Designing a nanobody against an Aphidomorpha thioredoxin domain-containing protein

Target sequence: MFLNVAKNMSFSKIISRTFSLTTTRHRIIKIQDQEDFNSQVLKSKEPVVIDFFATWCGPCKMLLPRIEKIIEEHNGTIHLVKVDIDDNAEIAMEYGVSVVPELVLMKDGKVQGKMIGLQDEDKLKKFVSKLSESSTEKK

Starting nanobody sequence: EVKLVESGGGLVQPGGSLRLSCAASGSTFGSALAGWYRQTPGKQRDLVADIKRSGSTNYGDSVKGRFTISRDNTKNTVYLQMNSLKPEDTAVYYCYGLYFDGRFYWGQGTQVTVSS

Backbone model:
């Protein structure tokens, strides 16, 4: 029995909040602007998968849980970021994104591959695995 | 499928005004996002302004306070009111739109020249 339950009332809340924050922040990052893109993508030490999307785009909504699941299987060695093209049209244009959804693979600030449209999990796994193989086999 | 046509460009003196229009054909639905960028030869393209279907706007730093973007969803038309024009505003202005098919479309551009 925690004799100081009133003083320790925050322990459960703090632990719960800590778990939630860690899980949410480490797996999916929504890009806010160009500077955020520069720091989270271009300067990233880990490979990055960029999900170009729009909130009203049905196929985009279907793609997200598939790509999230695959990224989780990489145990934090690959980052997933989301770019809302309604808010970041300039970034989309810079990377030649003319249709959503589009996935872009990035490593060391350089594009490693692109995939347009809604795709099955098997194709997504193969696509993303190029980053993991490149990350382990290439310097 | 969607075709964007700009109009309203031309020659204007410094301090003058112009109103650009961008009419869309090939879609009876408005765009989710519509806007303008401009291109000066030898320079990178420059965001001018865009506007969401909701009416929410975004402006480039160099045009804030001088330019106003608006849209008329019933006419599938986007407008750019350009006031207090400066020589550095000289460029080809391109309309663009993100449509609910998930695609971007671009116009062919209209020349704006600000010269005394």
């Amino acid at each position: 029995m925690f004799l100081n339950v009133a003083k320790n009332m925050s322990f459960s809340k703090i632990i719960s909040r800590t778990f939630s924050l860690t899980t949410t922040r480490h797996r999916i990052i929504k890009i806010q602007d160009q500077e955020d893109f520069n720091s989270q993508v271009l300067k990233s030490k880990e490979p990055v998968v960029i999900d170009f999307f729009a909130t009203w785009c049905g196929p985009c909504k279907m793609l997200l849980p598939r790509i999230e699941k695959i990224i989780e299987e990489h145990n934090g060695t690959i980052h997933l970021v989301k770019v809302d093209i309604d808010d970041n049209a300039e970034i989309a244009m810079e990377y030649g994104v003319s249709v959503v959804p589009e996935l872009v693979l990035m490593k060391d600030g350089k594009v490693q591959g692109k995939m347009i449209g809604l795709q099955d999990e098997d194709k997504l796994k193969k696509f993303v695995s190029k980053l993991s193989e490149s990350s382990t086999e290439k310097k | 499928e969607v075709k964007l046509v700009e109009s309203g460009g031309g020659l204007v003196q410094p301090g003058g005004s112009l109103r650009l229009s961008c009419a869309a054909s090939g879609s009876t639905f408005g765009s989710a996002l519509a806007g303008w960028y401009r291109q000066t030869p030898g320079k990178q393209r420059d965001l001018v302004a865009d506007i969401k279907r909701s009416g929410s706007t975004n402006y480039g730093d160099s045009v804030k306070g001088r330019f106003t973007i608006s849209r008329d969803n019933t006419k599938n038309t986007v407008y750019l009111q350009m006031n207090s024009l400066k020589p550095e505003d000289t460029a080809v202005y391109y309309c663009y739109g993100l449509y609910f098919d998930g695609r971007f479309y671009w116009g062919q551009g209209t020349q704006v020249t600000v010269s005394s």

The target site combines helical residues Ala89, Glu90, Ala92 and Met93 with loop residues Trp56, Ile85 to Asp87 and Val97 to Val100. Numbering is sequential along each chain, and substitutions are always in the binder. All structures and outcomes here come from computation, not experiment. Each round starts from the best design so far, the parent sequence.

1. What does F100G do in CDR3, where the binder's Phe100 rests against target Trp56? Result: It is expected to reduce affinity sharply. No reliable complex is predicted, probably because glycine leaves nothing to cover the tryptophan ring.

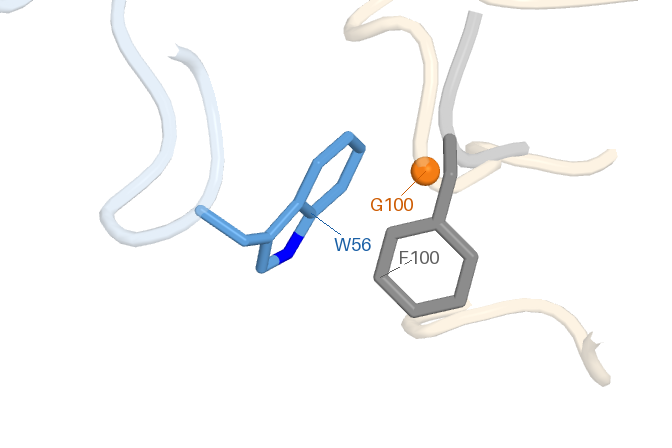
F100G beside target Trp56, with the old side chain gray, the new one orange and the target blue. Throughout, dashed lines are the polar contacts of just the one model drawn; the text counts only contacts that most of the models share.

2. How do K52R, Y99W and F104L fare together? Binder Lys52 touches target Asp86 and forms a salt bridge with Asp87, while binder Tyr99 grazes target Trp56. Binder Phe104 lies against target Ile85, Ala89, Ala92, Met93 and Ser98. Result: The variant greatly underperforms in silico. Its placement is uncertain, and no single substitution can be blamed.

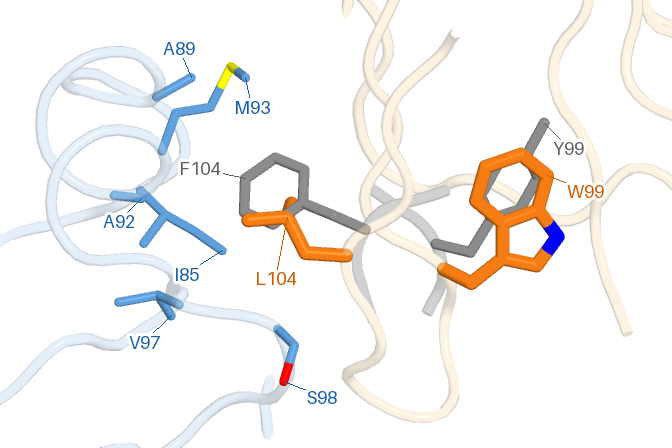
F104L and Y99W, with target Ile85, Ala89, Ala92 and Met93.

3. What follows from F100Y, which adds a hydroxyl to the ring touching target Trp56? Result: The design outperforms the parent sequence in silico, and F100Y is carried forward. Tyrosine keeps the aromatic contact with Trp56, so the contacts alone do not explain the gain.

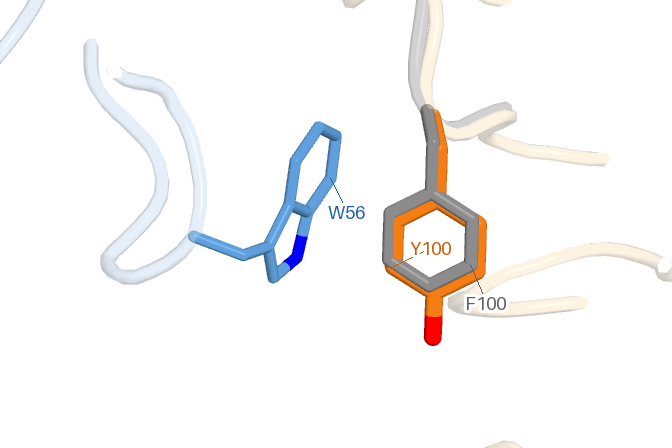
F100Y next to target Trp56.

4. What happens with K52H, G102S and F104Q? Binder Lys52 pairs with target Asp87, binder Gly102 shares a backbone hydrogen bond with target Val100, and binder Phe104 covers the patch around target Met93. Result: A large drop in affinity is predicted, with no dependable binding arrangement. Losing a charge pair, constraining the loop or putting an amide on a nonpolar surface could each contribute.

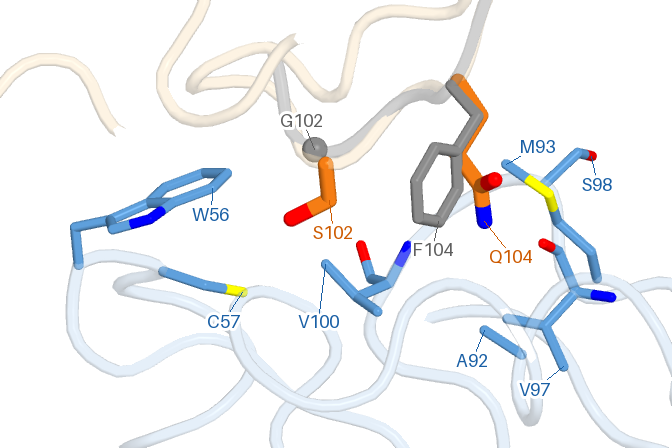
F104Q and G102S overlaid on the earlier design's pose, near target Met93, Ser98 and Val100.

5. How does L33V affect CDR1, where binder Leu33 contacts target Asp86? Result: It underperforms by a wide margin in silico. Valine still reaches Asp86, leaving the loss without a clear structural explanation.

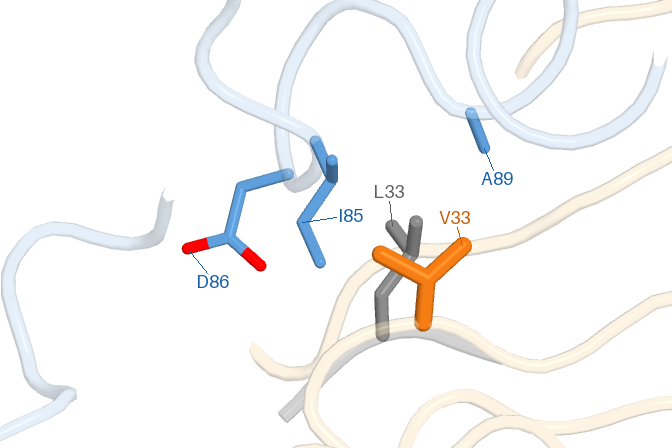
L33V with target Ile85, Asp86 and Ala89.

6. What comes of A32Y, which puts a ring where binder Ala32 meets target Trp56? Result: Affinity is expected to fall steeply. Tyr32 touches Trp56 and binder Leu47 gains contact with target Glu90, but binder Leu98, Tyr100 and Phe104 lose target Asp86, Trp56 and Ala89, respectively. The bulky ring seems to displace its neighbours.

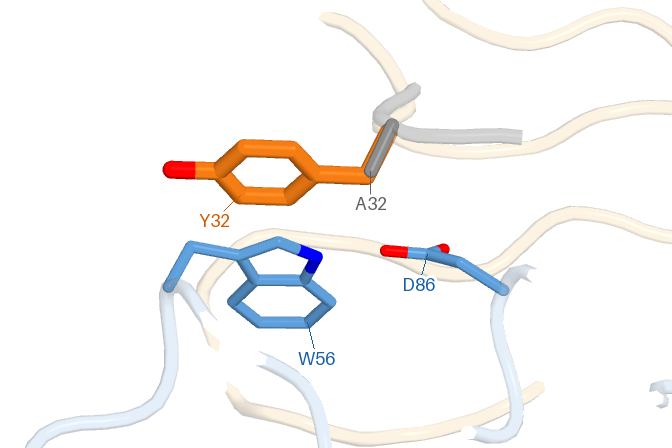
A32Y beside target Trp56 and Asp86.

7. What about A32L, an aliphatic replacement for the same alanine against target Trp56? Result: In silico, it strongly underperforms. No convincing complex emerges, suggesting that space here is limited.

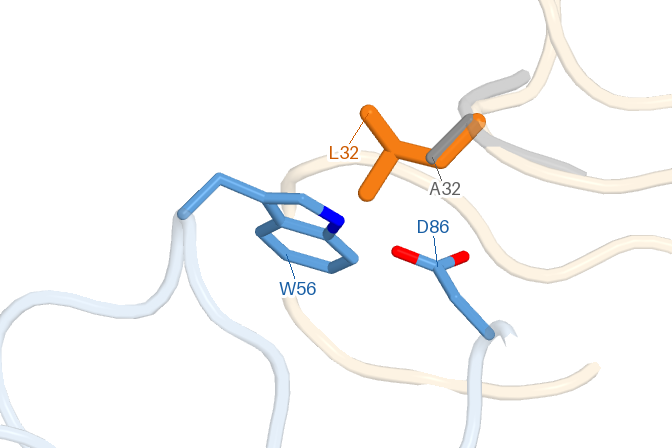
A32L superimposed on the earlier design's pose, with target Trp56 and Asp86.

8. And A32S, which adds a hydroxyl to that alanine beside target Trp56? Result: This substitution is expected to enhance affinity and joins the parent sequence. Ser32 keeps the Trp56 contact and adds a hydrogen bond to target Asp86. It appears small enough to fit while offering the carboxylate a partner.

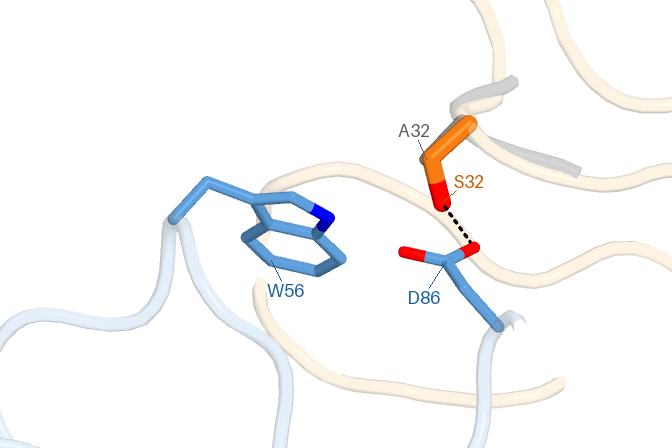
A32S with target Trp56 and Asp86.

9. What is the combined effect of L33V, Y96P and L98I? Binder Leu33 touches target Asp86, binder Tyr96 meets target Ala89 and Met93, and binder Leu98 contacts target Trp56, Ile85 and Asp86. Result: The combination outperforms in silico, and all three substitutions are kept. Val33 retains Asp86, Pro96 keeps only Met93, and Ile98 trades Asp86 for Ala89. Binder Phe104 also gains target Val97. Nonpolar packing may improve, though no substitution can be credited alone. L33V was costly in round 5, so its effect may depend on its neighbours.

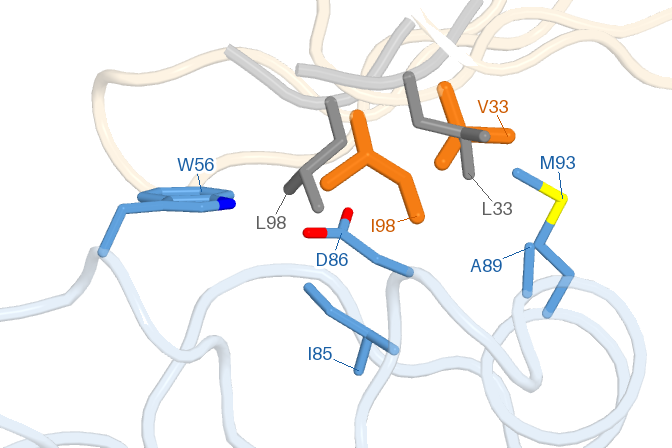
L98I and L33V among target Trp56, Ile85, Asp86 and Ala89.

10. How does the design respond to I98T, Y100L and F104M? Binder Ile98 contacts target Trp56, Ile85 and Ala89. The binder's Tyr100 and Phe104 rings lie on target Trp56 and the Met93 patch, respectively. Result: The set is expected to reduce affinity greatly. The binder cannot be placed reliably, perhaps because so much hydrophobic packing changes at once.

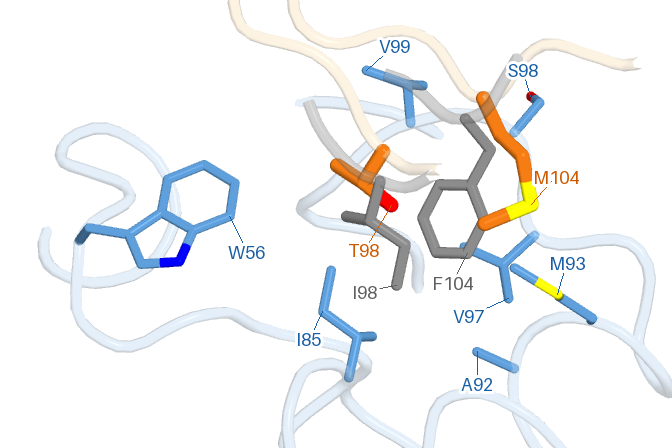
F104M and I98T laid over the earlier design's pose, near target Trp56, Ile85 and Met93.

11. What does F104W change? Binder Phe104 sits against target Ile85, Ala92, Met93, Val97 and Ser98, with a backbone hydrogen bond to Ser98. Result: The variant underperforms heavily in silico. Trp104 keeps that bond, reaches target Ala89 and hydrogen-bonds to the Val97 backbone, but no longer packs against Ile85 or Val97. Binder Ile98 also loses target Ala89. The new bond apparently cannot offset a poorer fit.

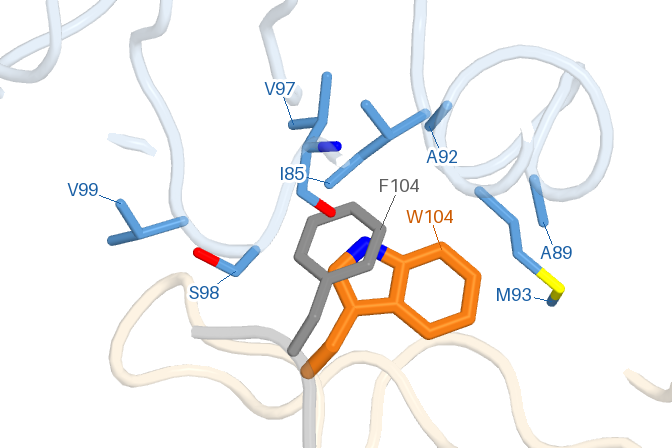
F104W amid target Ile85, Ala89, Met93 and Val97.

12. How does S32M fare, given that binder Ser32 touches target Trp56 and hydrogen-bonds to Asp86? Result: Predicted affinity is much reduced, and the binding geometry is unresolved. Methionine lacks the hydroxyl and, like tyrosine and leucine, is probably too large here.

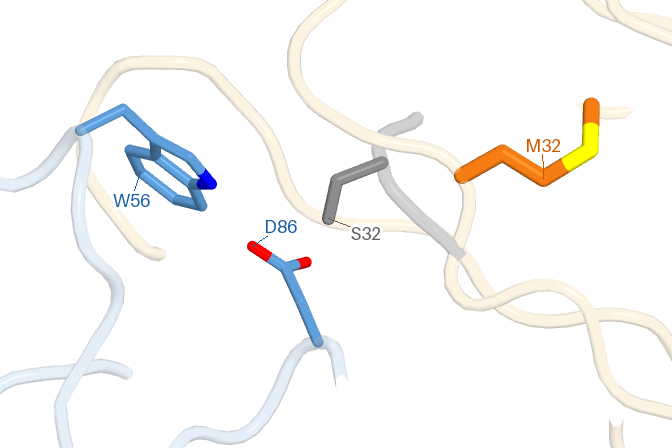
S32M near target Trp56 and Asp86.

13. What happens when Y100S replaces the binder's ring on target Trp56 with a small polar side chain? Result: The design falls far behind the parent sequence in silico, with no trustworthy complex. As with glycine, the missing ring is the likely cause.

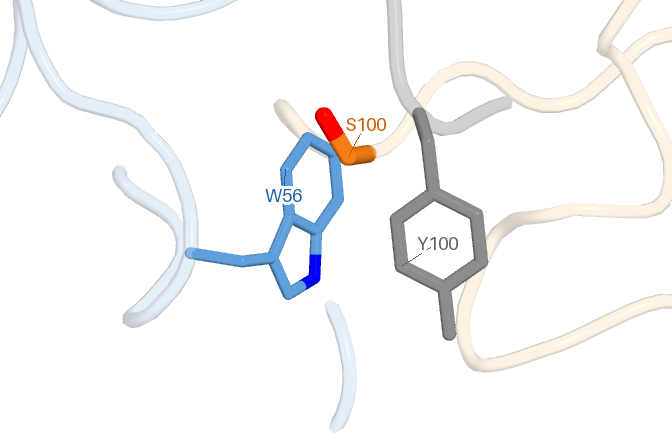
Y100S overlaid on the earlier design's pose, beside target Trp56.

14. What does V33P do where binder Val33 meets target Asp86? Result: It is expected to reduce affinity substantially. The prediction settles on no clear arrangement, possibly because proline restricts the CDR1 backbone and removes its amide hydrogen.

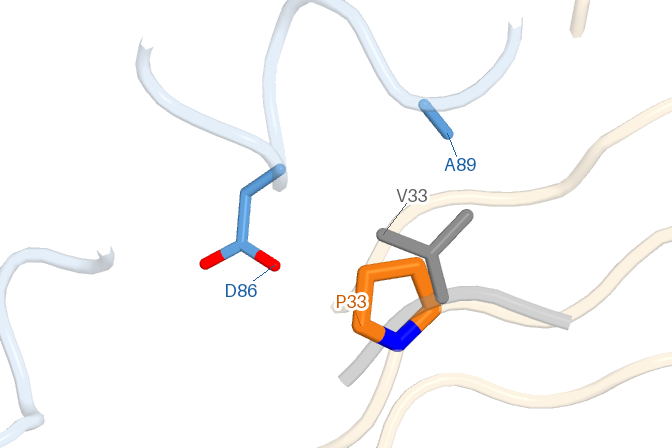
V33P placed on the earlier design's pose, with target Asp86 and Ala89.

15. How do Y100F, G102L and F104L act together? The old binder residues meet target Trp56, the Val100 backbone and the Met93 patch, respectively. Result: This variant severely underperforms in silico, and its contacts cannot be assigned. Phenylalanine at binder position 100 supported the starting complex, which casts suspicion on the other substitutions without separating them.

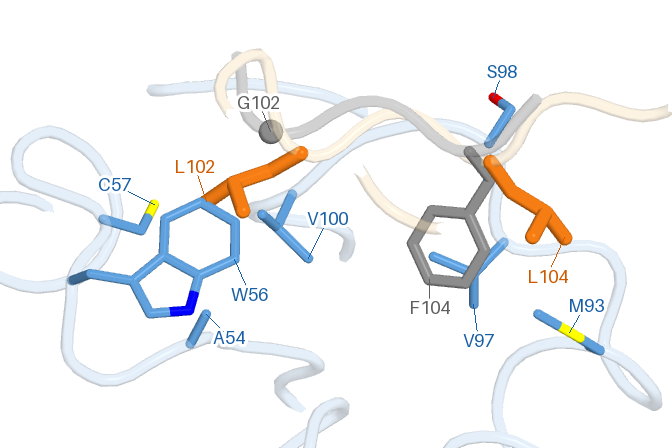
F104L and G102L on the earlier design's pose, with target Trp56, Met93 and Val100.

16. What follows from F104T alone, at the binder ring that spans target Ile85, Ala92, Met93, Val97 and Ser98? Result: A major loss of affinity is expected. No credible complex is modelled, and threonine is probably too short and polar to cover this patch.

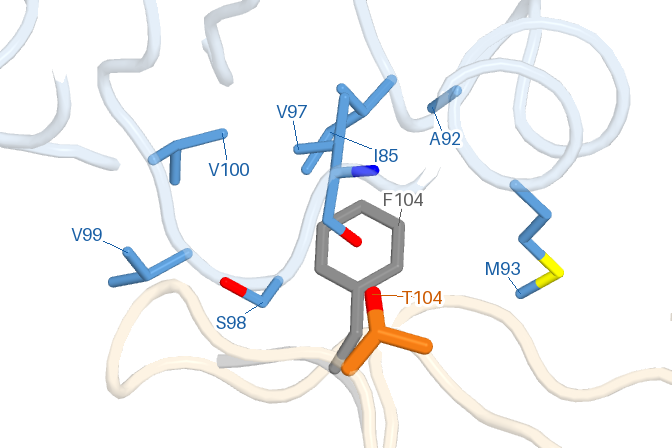
F104T superimposed on the earlier design's pose, near target Ile85, Met93 and Val97.

17. What comes of P96V, Y100R and F104M? Binder Pro96 and Phe104 both touch target Met93, while binder Tyr100 rests on target Trp56. Result: The combination greatly underperforms in silico, leaving the binder's position uncertain. Removing both aromatic rings is a plausible cause, although P96V may contribute.

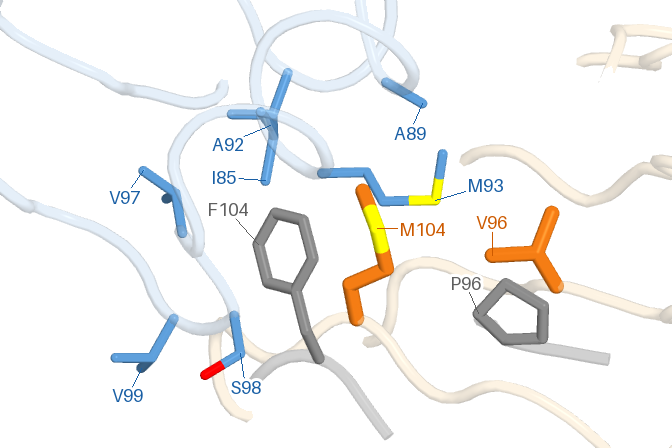
F104M and P96V with target Ile85, Ala89, Ala92 and Met93.

The best design comes from round 9. It carries A32S, L33V, Y96P, L98I and F100Y, far outperforms the starting nanobody in silico and has a confidently predicted interface.

Final sequence: EVKLVESGGGLVQPGGSLRLSCAASGSTFGSSVAGWYRQTPGKQRDLVADIKRSGSTNYGDSVKGRFTISRDNTKNTVYLQMNSLKPEDTAVYYCPGIYYDGRFYWGQGTQVTVSS

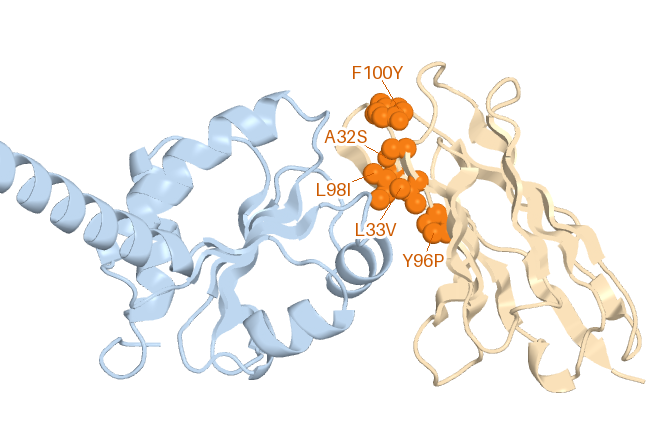
The whole final complex, with the target pale blue, the binder pale orange and side chains that differ from the start as orange spheres.

Against this target, the predictions favor a CDR3 that covers the nonpolar surface closely. Binder position 100 suits an aromatic ring, preferably tyrosine, against target Trp56. Position 104 suits phenylalanine on the patch around target Ile85 and Met93. In CDR1, position 32 suits a small side chain, especially serine, which can hydrogen-bond to target Asp86. The binder's Val33, Pro96 and Ile98 are favored as a set.

The preferred model also keeps the salt bridge from binder Lys52 to target Asp87 and the backbone bond from binder Gly102 to target Val100, though neither position is tested alone. The binder's framework adds Tyr37 and Trp106 against target Met93, and Leu47 against target Glu90. In the binder, the predictions argue against bulk at 32, proline at 33, losing the ring at 100, and either enlarging or shrinking Phe104.